# A nanobody against an MGMT family protein

The target is an MGMT family protein from Propionibacteriaceae.

Target sequence: MKAPTHQAPARPADVTVDLVLAAVDLVPEGRVVTYGDIAALVGTSARRVGTIMAQRGGEVSGWRVTNAQGGLPPHLLDLARKRWELEGIGWRDDRCLIRRHRADPLALAEAYDDLEH

Starting nanobody, numbered sequentially along the chain: EVQLQASGGGLVQPGGSLRLSCAASGITLRIFIMSWYRQAPGKQREVVATILDGGSTKYQDSVEGRFTISRDMAKNTVYLQMNSLKPEDTAVYFCNAEAGWMSGTEYWGQGTQVTVSS

The predicted pose of the binder on its target:
């Protein structure tokens, strides 16, 4: 049992999954974020986001959420490249060009805060 | 089960207009790529218009400026507004949904005939 901290209490696991999926849907066409970016919005870990995306990323715009280097699991690469090409997201080899296409963190945070209300 | 129901075809004179509809059931259009294809007699099926899950549209060069793909999320329906129709547009038109981006699964509606003749 983790000791209480100054942080808000942890949310139930199913609520965290719903919030991650909702946050991913806020990422605009043509833009990408990292697992860490989503984790910071939701208040969870990048590892947790990666697990959720592996299981449920097909329900949302999962091709817009990558590791810090712009990569996705190899078996999803061809499918993600199709979406990247259609949306004008640049890519090289097995990675999207995340520095060029990263979603605006302020705009994303504002959109996420509106969901909470 | 996913079903796509296309309708709205018919016979029109050159320069006329038609609006095709593709009603979807068993899916939510939010993350699907939706397309209209057409197939003229003796030709291969070709993509005419595509609407991405974010709402951006893409068109075959020969129809750009004349055709408009759109969707109504509340009705779960995709449309193809076809203006300034030409005899070359005569074909059976099909709607297509690519769903579950991780699987790449495609669904096809039945065709609707469009005939442009004087």
């Amino acid at each position: 049992m983790k000791a209480p901290t100054h942080q808000a209490p942890a949310r139930p696991a199913d609520v965290t999954v719903d919030l991650v999926l909702a946050a991913v849907d806020l990422v605009p066409e043509g833009r990408v974020v990292t697992y860490g970016d989503i984790a910071a919005l939701v208040g969870t870990s990048a590892r947790r986001v990666g697990t959720i995306m592996a299981q449920r990323g097909g329900e949302v715009s999962g091709w817009r959420v990558t590791n810090a280097q712009g990569g996705l699991p190899p078996h999803l690469l061809d499918l993600a490249r199709k979406r990247w090409e259609l949306e004008g997201i640049g890519w090289r080899d097995d990675r999207c060009l995340i520095r060029r296409h990263r979603a605006d963190p302020l705009a994303l945070a504002e959109a996420y805060d509106d969901l909470e209300h | 089960e996913v079903q796509l129901q296309a309708s709205g075809g018919g016979l029109v004179q050159p320069g006329g207009s038609l609006r095709l509809s593709c009603a979807a059931s068993g899916i939510t259009l939010r993350i699907f790529i939706m397309s209209w294809y057409r197939q003229a007699p003796g030709k291969q099926r070709e993509v005419v218009a595509t609407i991405l899950d974010g709402g951006s549209t893409k068109y075959q060069d020969s129809v750009e400026g004349r055709f408009t793909i759109s969707r109504d999320m509340a009705k779960n329906t995709v449309y193809l507004q076809m203006n300034s129709l030409k005899p070359e547009d005569t074909a059976v038109y099909f709607c297509n949904a690519e769903a579950g981006w991780m699987s790449g699964t495609e669904y096809w509606g039945q065709g609707t005939q469009v005939t442009v003749s004087s």

Everything here is an in silico prediction, with structures and binding outcomes alike computed rather than measured.

## CDR1 and CDR2 around target E29

The first trial changed I to W at position 31 and L to I at position 52, after which the binder was predicted to hold the target more loosely than the starting design did. Binder I31, in CDR1, had packed against target E59 and V60, while L52, in CDR2, had lain against target E29 and L86. The mutant could not be placed reliably, so contacts offered no explanation. The start remained the working design.

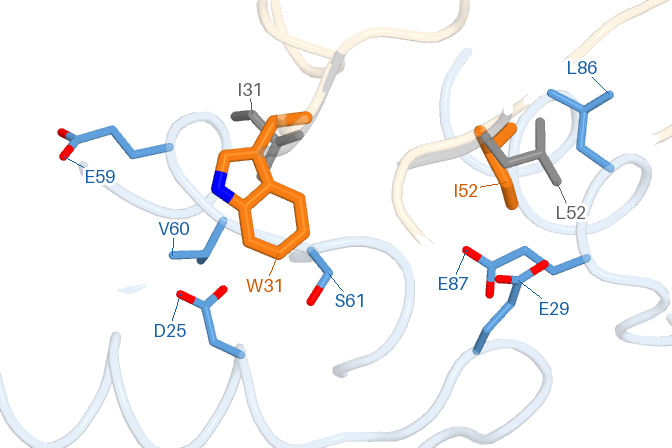
I to W at position 31 and L to I at position 52 near target E29, E59, V60 and L86, with old side chains gray, new ones orange and target residues blue. Each close-up shows one of several predicted models, with close polar atoms joined by dashes; some don't hold up in repeat predictions, and the text doesn't count them.

Trial 2 changed K to R at position 58, in CDR2, with no expected effect on affinity. The lysine had rested against target L86. The arginine instead formed a salt bridge with target E29 and a hydrogen bond to the L86 backbone. Exposed polar contacts must compete with water, which may be why these brought no clear gain. The mutation was not kept.

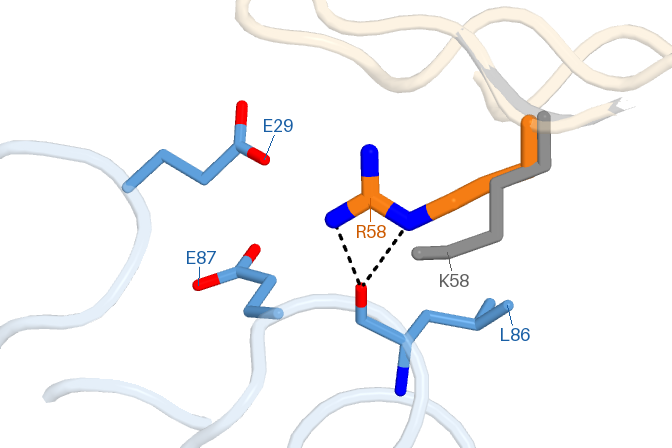
K to R at position 58, with target E29, L86 and E87.

In trial 3, the complex bearing G to Q at position 54 was predicted to be tighter than with the working design. The CDR2 glycine had only grazed target E29. Glutamine packed against target P28 and E29 and hydrogen-bonded to the backbone of V27 and E29. Its long, neutral side chain probably helped by reaching backbone groups without adding negative charge beside the glutamate. This became the working design.

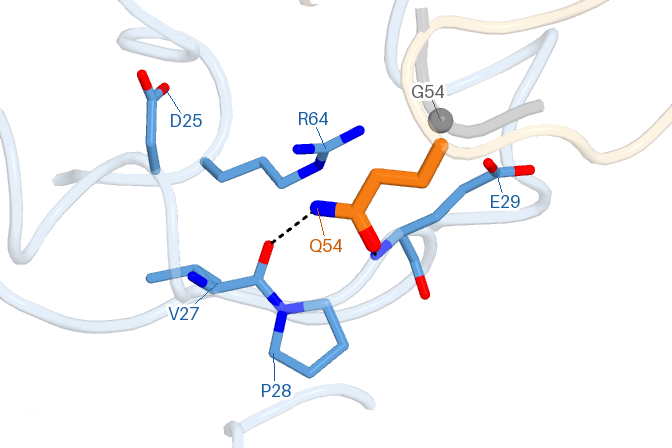
G to Q at position 54, with target V27, P28 and E29.

Trial 4 combined L to G at position 52, K to R at position 58 and G to D at position 104, and the modelled binder held on far more loosely than the working design. Binder G52 gave up the leucine's packing on target E29, L86 and E87, and R58 found no stable partner. In CDR3, D104 only brushed target L79 and K82, while E98 stopped packing against K82. The lost packing may have mattered, but no mutation could be blamed individually, and none was kept.

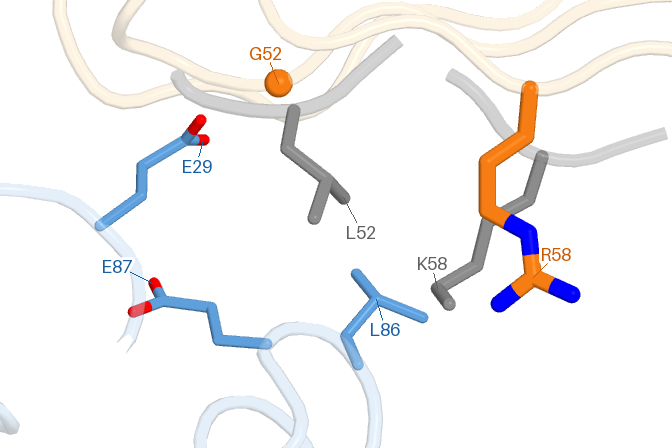
L to G at position 52 and K to R at position 58, with target E29, L86 and E87.

## CDR1 and CDR3 around target V60 and L79

Trial 5 changed I to L at position 31, S to G at position 56 and W to Y at position 101. The predicted effect on affinity was strongly detrimental. Binder W101, in CDR3, had nestled among target G58, G62, W63, L76, L79 and A80, hydrogen-bonding to the backbone of G57 and V60. Tyrosine retained most of that packing but neither bond, suggesting a poorer fit than the larger indole. Binder L31 also lost a backbone hydrogen bond to target R83, and G56 bonded to target E29 through its backbone instead of a hydroxyl. The working design stayed unchanged.

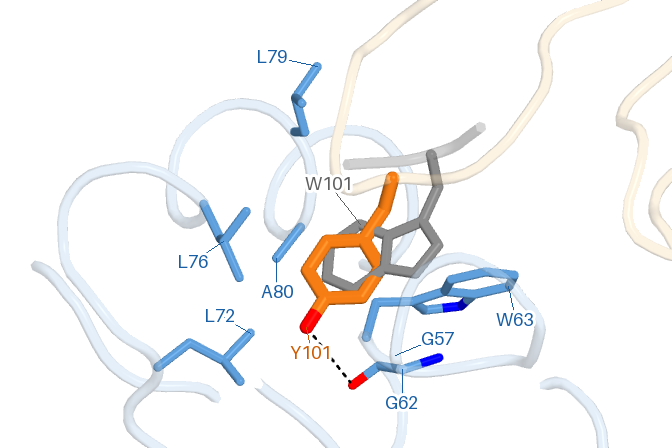
W to Y at position 101, with target G57, G62, W63, L76, L79 and A80.

With I to R at position 31 and G to R at position 104, the complex in trial 6 was predicted to be much looser than with the working design. Binder R31 abandoned the isoleucine's contacts for a salt bridge to target D25, while neighbouring R30 lost its own bridge to that residue. The new bridge thus seemed merely to replace an existing one. Binder R104 gained packing on target L79, but packing by D53 on target W63 and by E98 on target K82 disappeared. Both mutations were dropped.

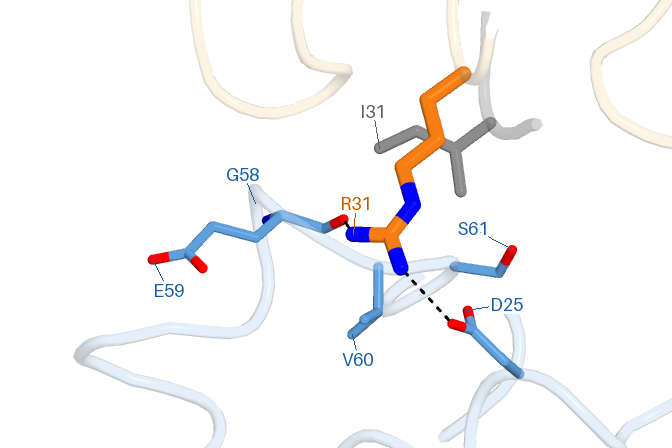
I to R at position 31, with target D25, E59 and V60.

## The CDR2 turn and neighbouring CDR1

Trial 7 introduced L to S at position 52, G to S at position 55 and E to Q at position 106, and the binder was predicted to grip more tightly than the working design. Binder S52 hydrogen-bonded to target E29 while still touching L86. The backbones of binder S55 and S56 also bonded to E29, and T50 gained packing on L86, although Q54 lost its hydrogen bonds and its contact with target P28. Position 106, in CDR3, remained peripheral. Hydroxyls and backbone amides suit a carboxylate, a plausible reason for the gain, though no mutation was isolated. All three were carried forward.

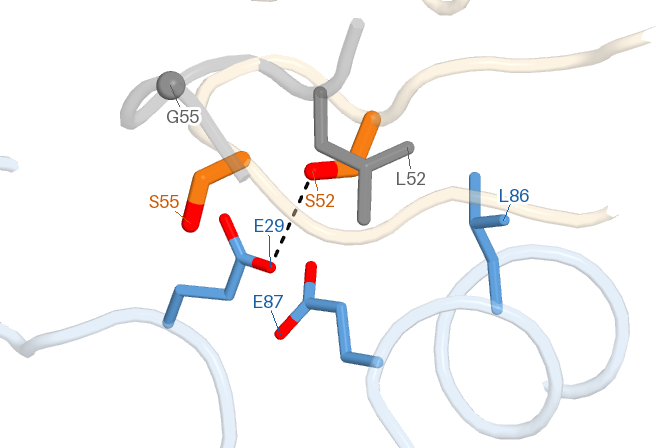
L to S at position 52 and G to S at position 55, with target E29, L86 and E87.

Trial 8 changed Q to G at position 54 and S to G at position 55, with a large detrimental effect on computed affinity. Binder G54 traded packing on target E29 for a backbone hydrogen bond to it, while G55 lost its bond. That modest exchange hardly explained the size of the drop, though adjacent glycines may have made the turn too flexible. The working design kept Q54 and S55.

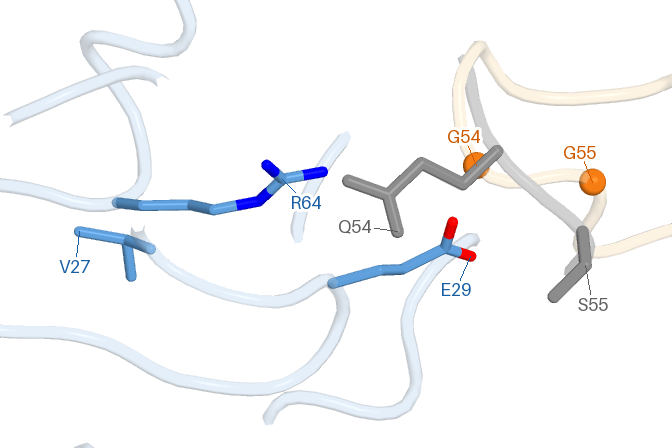
Q to G at position 54 and S to G at position 55, with target V27, E29 and R64.

In trial 9, the complex carrying R to I at position 30, I to T at position 31 and S to N at position 55 was likely looser than with the working design, by prediction. Binder I30 packed on target E59 but could not replace the arginine's salt bridge to D25. Binder N55 made no lasting contact, and S52 let go of target E29 and L86. These losses apparently outweighed new contacts, including a hydrogen bond from T31 to the target's G58 backbone and a salt bridge from D53 to target R83. The set was discarded.

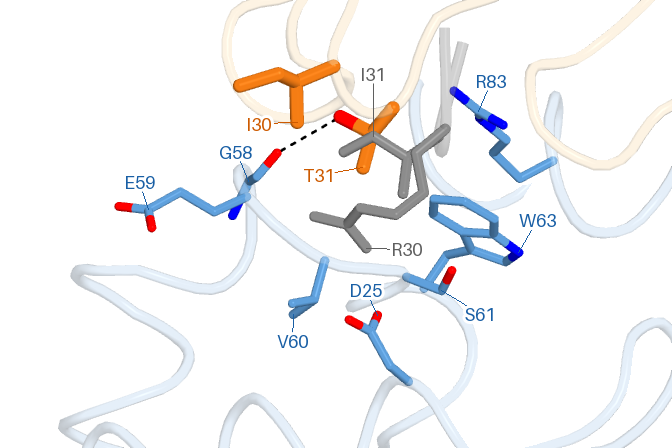
R to I at position 30 and I to T at position 31, with target D25, G58, E59 and V60.

After L to S at position 29 and S to A at position 56, the binder in trial 10 was predicted to hold on far more tightly than the working design. Binder A56 lost the serine's side-chain hydrogen bond to target E29 but kept the backbone one, and packed against E29, L86 and E87. A methyl group plausibly suited this partly nonpolar spot. Position 29 made no persistent contact either way but may have reshaped CDR1, where I31 lost its contacts and F32 settled against target V60 and W63. Binder E98 also gained a salt bridge to target R83. The pair entered the working design, with the credit undivided.

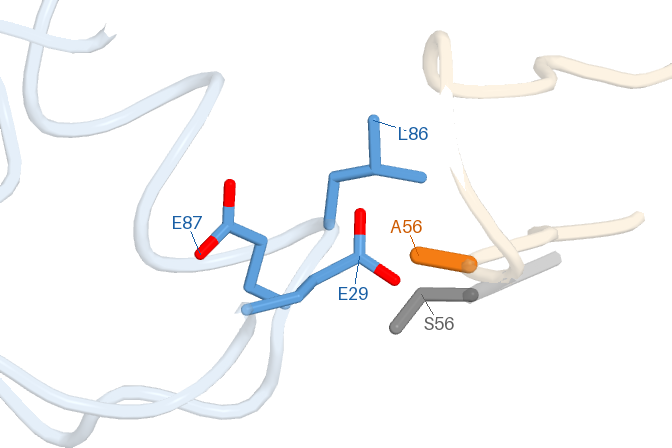
S to A at position 56, with target E29, L86 and E87.

## CDR3 and the flanking loops

Trial 11 changed S to G at position 55, G to N at position 100 and W to Y at position 101, and the expected effect on affinity was detrimental. Binder G55 lost the serine's backbone and side-chain hydrogen bonds to target E29, while N100 gained packing on target G58. Binder Y101 preserved the tryptophan's packing but exchanged its bonds to target G57 and V60 for a backbone bond with G58. Either loss of hydrogen bonding could have contributed. Nothing was carried forward.

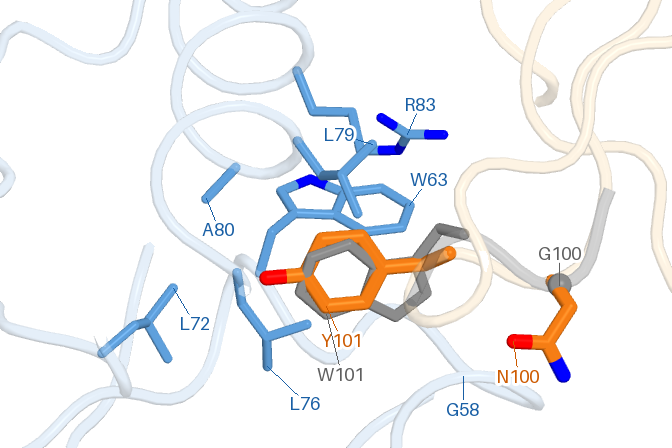
G to N at position 100 and W to Y at position 101, with target G58, W63, L76 and L79.

The complex in trial 12, bearing A to S at position 56 and K to R at position 58, was modelled as far looser than with the working design. Binder R58 reached target L86 and the E85 backbone. Binder S56 hydrogen-bonded to target E29 but stopped packing on E29 and E87, and the backbone bond at 56 and the bonds from S55 vanished. Since arginine at 58 had been neutral alone in an earlier background, suspicion fell on losing the alanine, without proof. Neither mutation was kept.

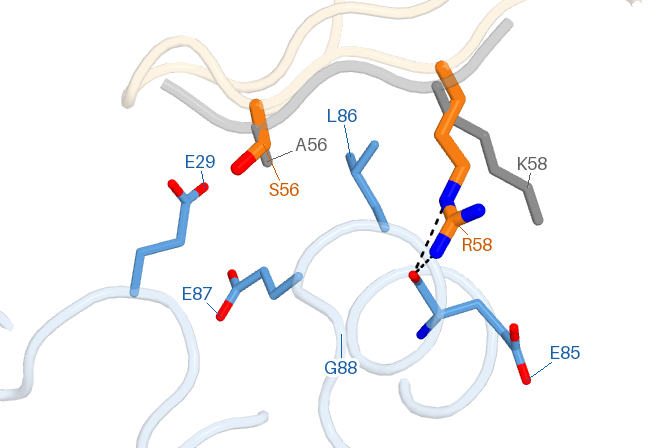
A to S at position 56 and K to R at position 58, with target E29, E85, L86 and E87.

After R to K at position 30 and M to R at position 102, in trial 13, the binder's predicted hold was much weaker than the working design's. Binder K30 maintained the salt bridge to target D25. Like the methionine, R102 packed on target G57, G58 and L76, and it added hydrogen bonds to the M53 and A54 backbone. Binder E98 lost its packing on target K82, but the contacts overall did not explain the drop. Partly burying a charge beside a leucine may have been costly. The pair was rejected.

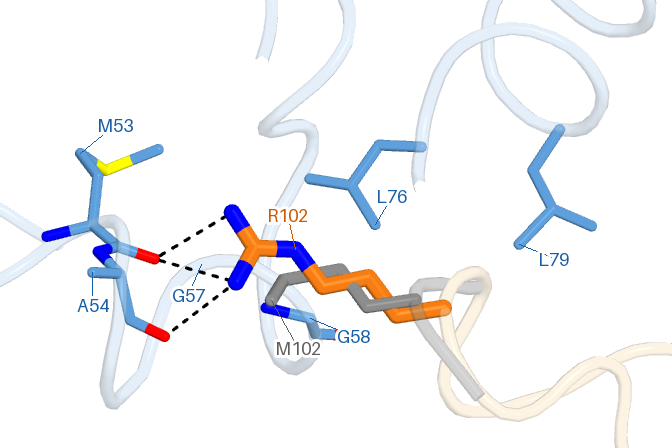
M to R at position 102, with target M53, A54, G57, G58 and L76.

Trial 14 changed F to N at position 32 and I to F at position 33, both in CDR1, and was strongly detrimental to predicted affinity. Binder F32 had covered target E59, V60 and W63, and I33 had packed on target R83 and L86. No dependable binding arrangement emerged, so lost aromatic packing at 32 and crowding at 33 remained guesses. The working design stood.

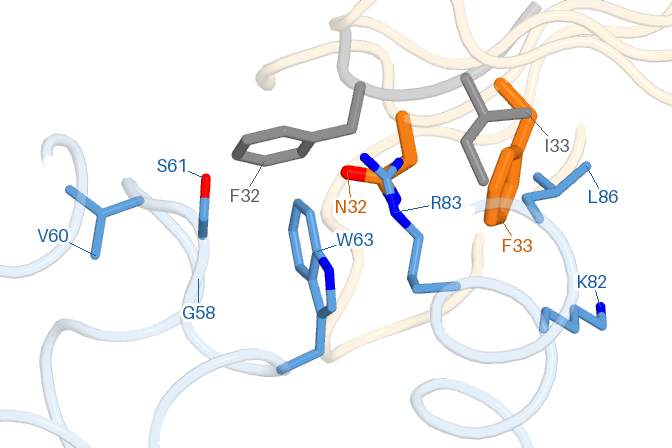
F to N at position 32 and I to F at position 33, with target V60, W63, R83 and L86.

In trial 15, with I to L at position 51, S to L at position 52 and G to I at position 100, the complex was expected to be far looser than with the working design. Binder I51 and G100 had only skimmed target L86 and G58, respectively. Leucine at 52 could not supply the serine's hydrogen bond to target E29, but the mutant's placement was too uncertain to establish a cause. All three were dropped.

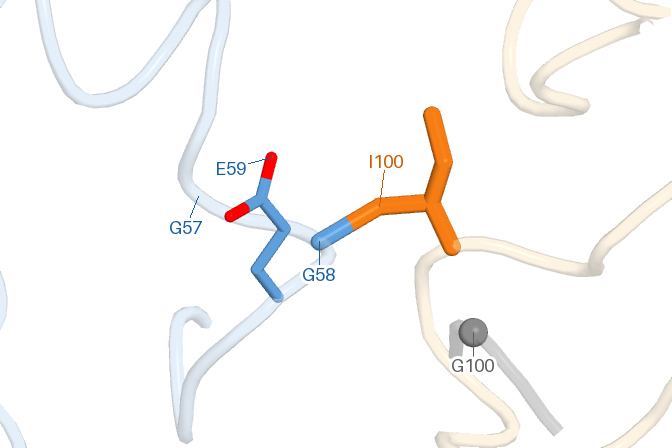
G to I at position 100, with target G57, G58 and E59.

## The surface around target E29 and L86

After S to R at position 52, in trial 16, the binder was predicted to hold on far more loosely than the working design. Arginine replaced the serine's hydrogen bond to target E29 with a salt bridge, and both packed on L86 and bonded to its backbone. However, binder S55 lost its bonds to E29, and T50 its packing on L86. The long, charged side chain seemed to displace a better set of neighbouring contacts, so S52 stayed.

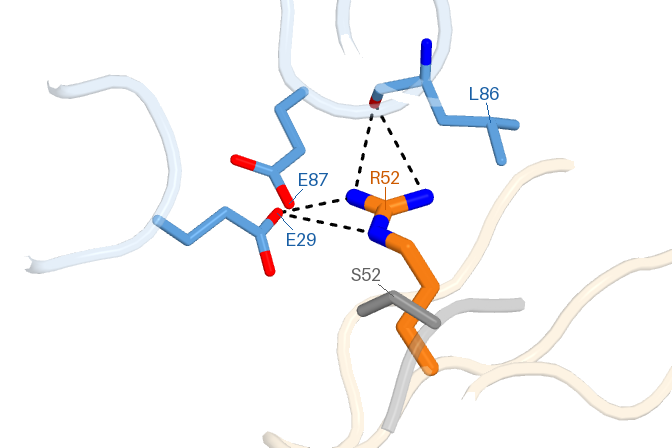
S to R at position 52, with target E29, L86 and E87.

Trial 17 changed T to Y at position 57, with no effect on affinity expected. Both residues only grazed target L86, so the added ring apparently found nothing to engage from this CDR2 position. The mutation was not kept.

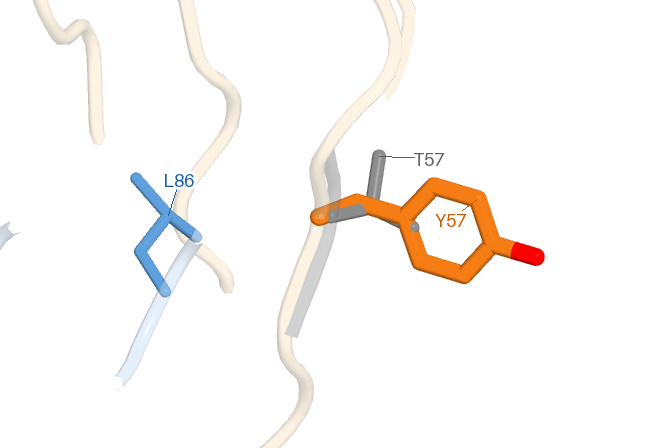
T to Y at position 57, with target L86.

Trial 18 combined Q to E at position 54, K to E at position 58 and W to Y at position 101, giving a complex predicted to be much looser than with the working design. Binder Q54 had packed on target E29, K58 had sat near target E85 and L86, and W101 had bonded to the target backbone. The mutant's position was unresolved, leaving repulsion between glutamates and loss of the indole as possibilities only. None was adopted.

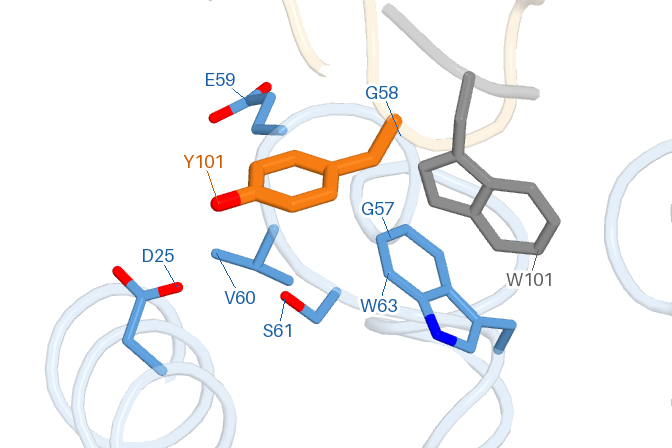
W to Y at position 101, with target G57, G58, V60 and W63.

## What the target wants from a binder

The best design came from trial 10 and was predicted to bind far more tightly than the start, with a confidently modelled interface. It carried S29, S52, Q54, S55, A56 and Q106.

Final nanobody sequence: EVQLQASGGGLVQPGGSLRLSCAASGITSRIFIMSWYRQAPGKQREVVATISDQSATKYQDSVEGRFTISRDMAKNTVYLQMNSLKPEDTAVYFCNAEAGWMSGTQYWGQGTQVTVSS

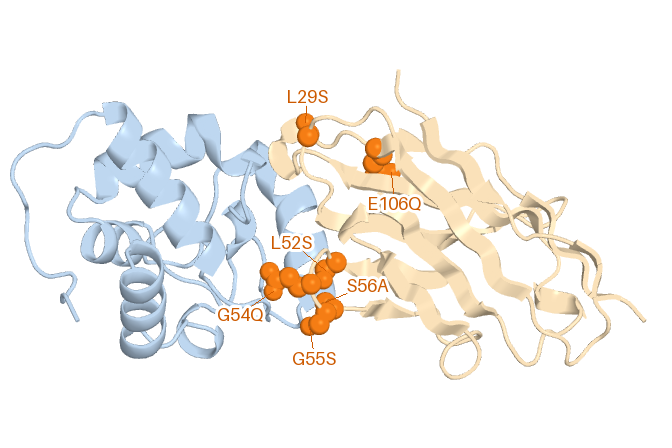
The final complex, with the target pale blue, the binder pale orange and side chains that differ from the start as orange spheres.

Around target E29 and L86, the predictions favored a compact CDR2 with neutral side chains: serines at 52 and 55 to hydrogen-bond to E29, glutamine at 54 to pack against it, and alanine at 56, supported by T50 against L86. Among the retained mutations, only Q54 was shown to help on its own.

In CDR3, they favored keeping tryptophan at 101 against target W63, L76 and L79, uncharged methionine beside it at 102, and acidic E98 facing target K82 and R83. In CDR1, the favored design paired R30 with target D25, laid aromatic F32 on target V60 and W63, and set aliphatic I33 against target R83 and L86. Support for these choices came from contacts and combined mutations.

The clearest thing to avoid was arginine at 52. Glycines at 54 and 55, tyrosine at 101, arginine at 102 and added glutamates in CDR2 were disfavored in combinations, while the substitutions tried alone at 57 and 58 offered nothing. Overall, the predictions favored preserving the hydrogen bonds and close packing around target E29 over adding a salt bridge to it.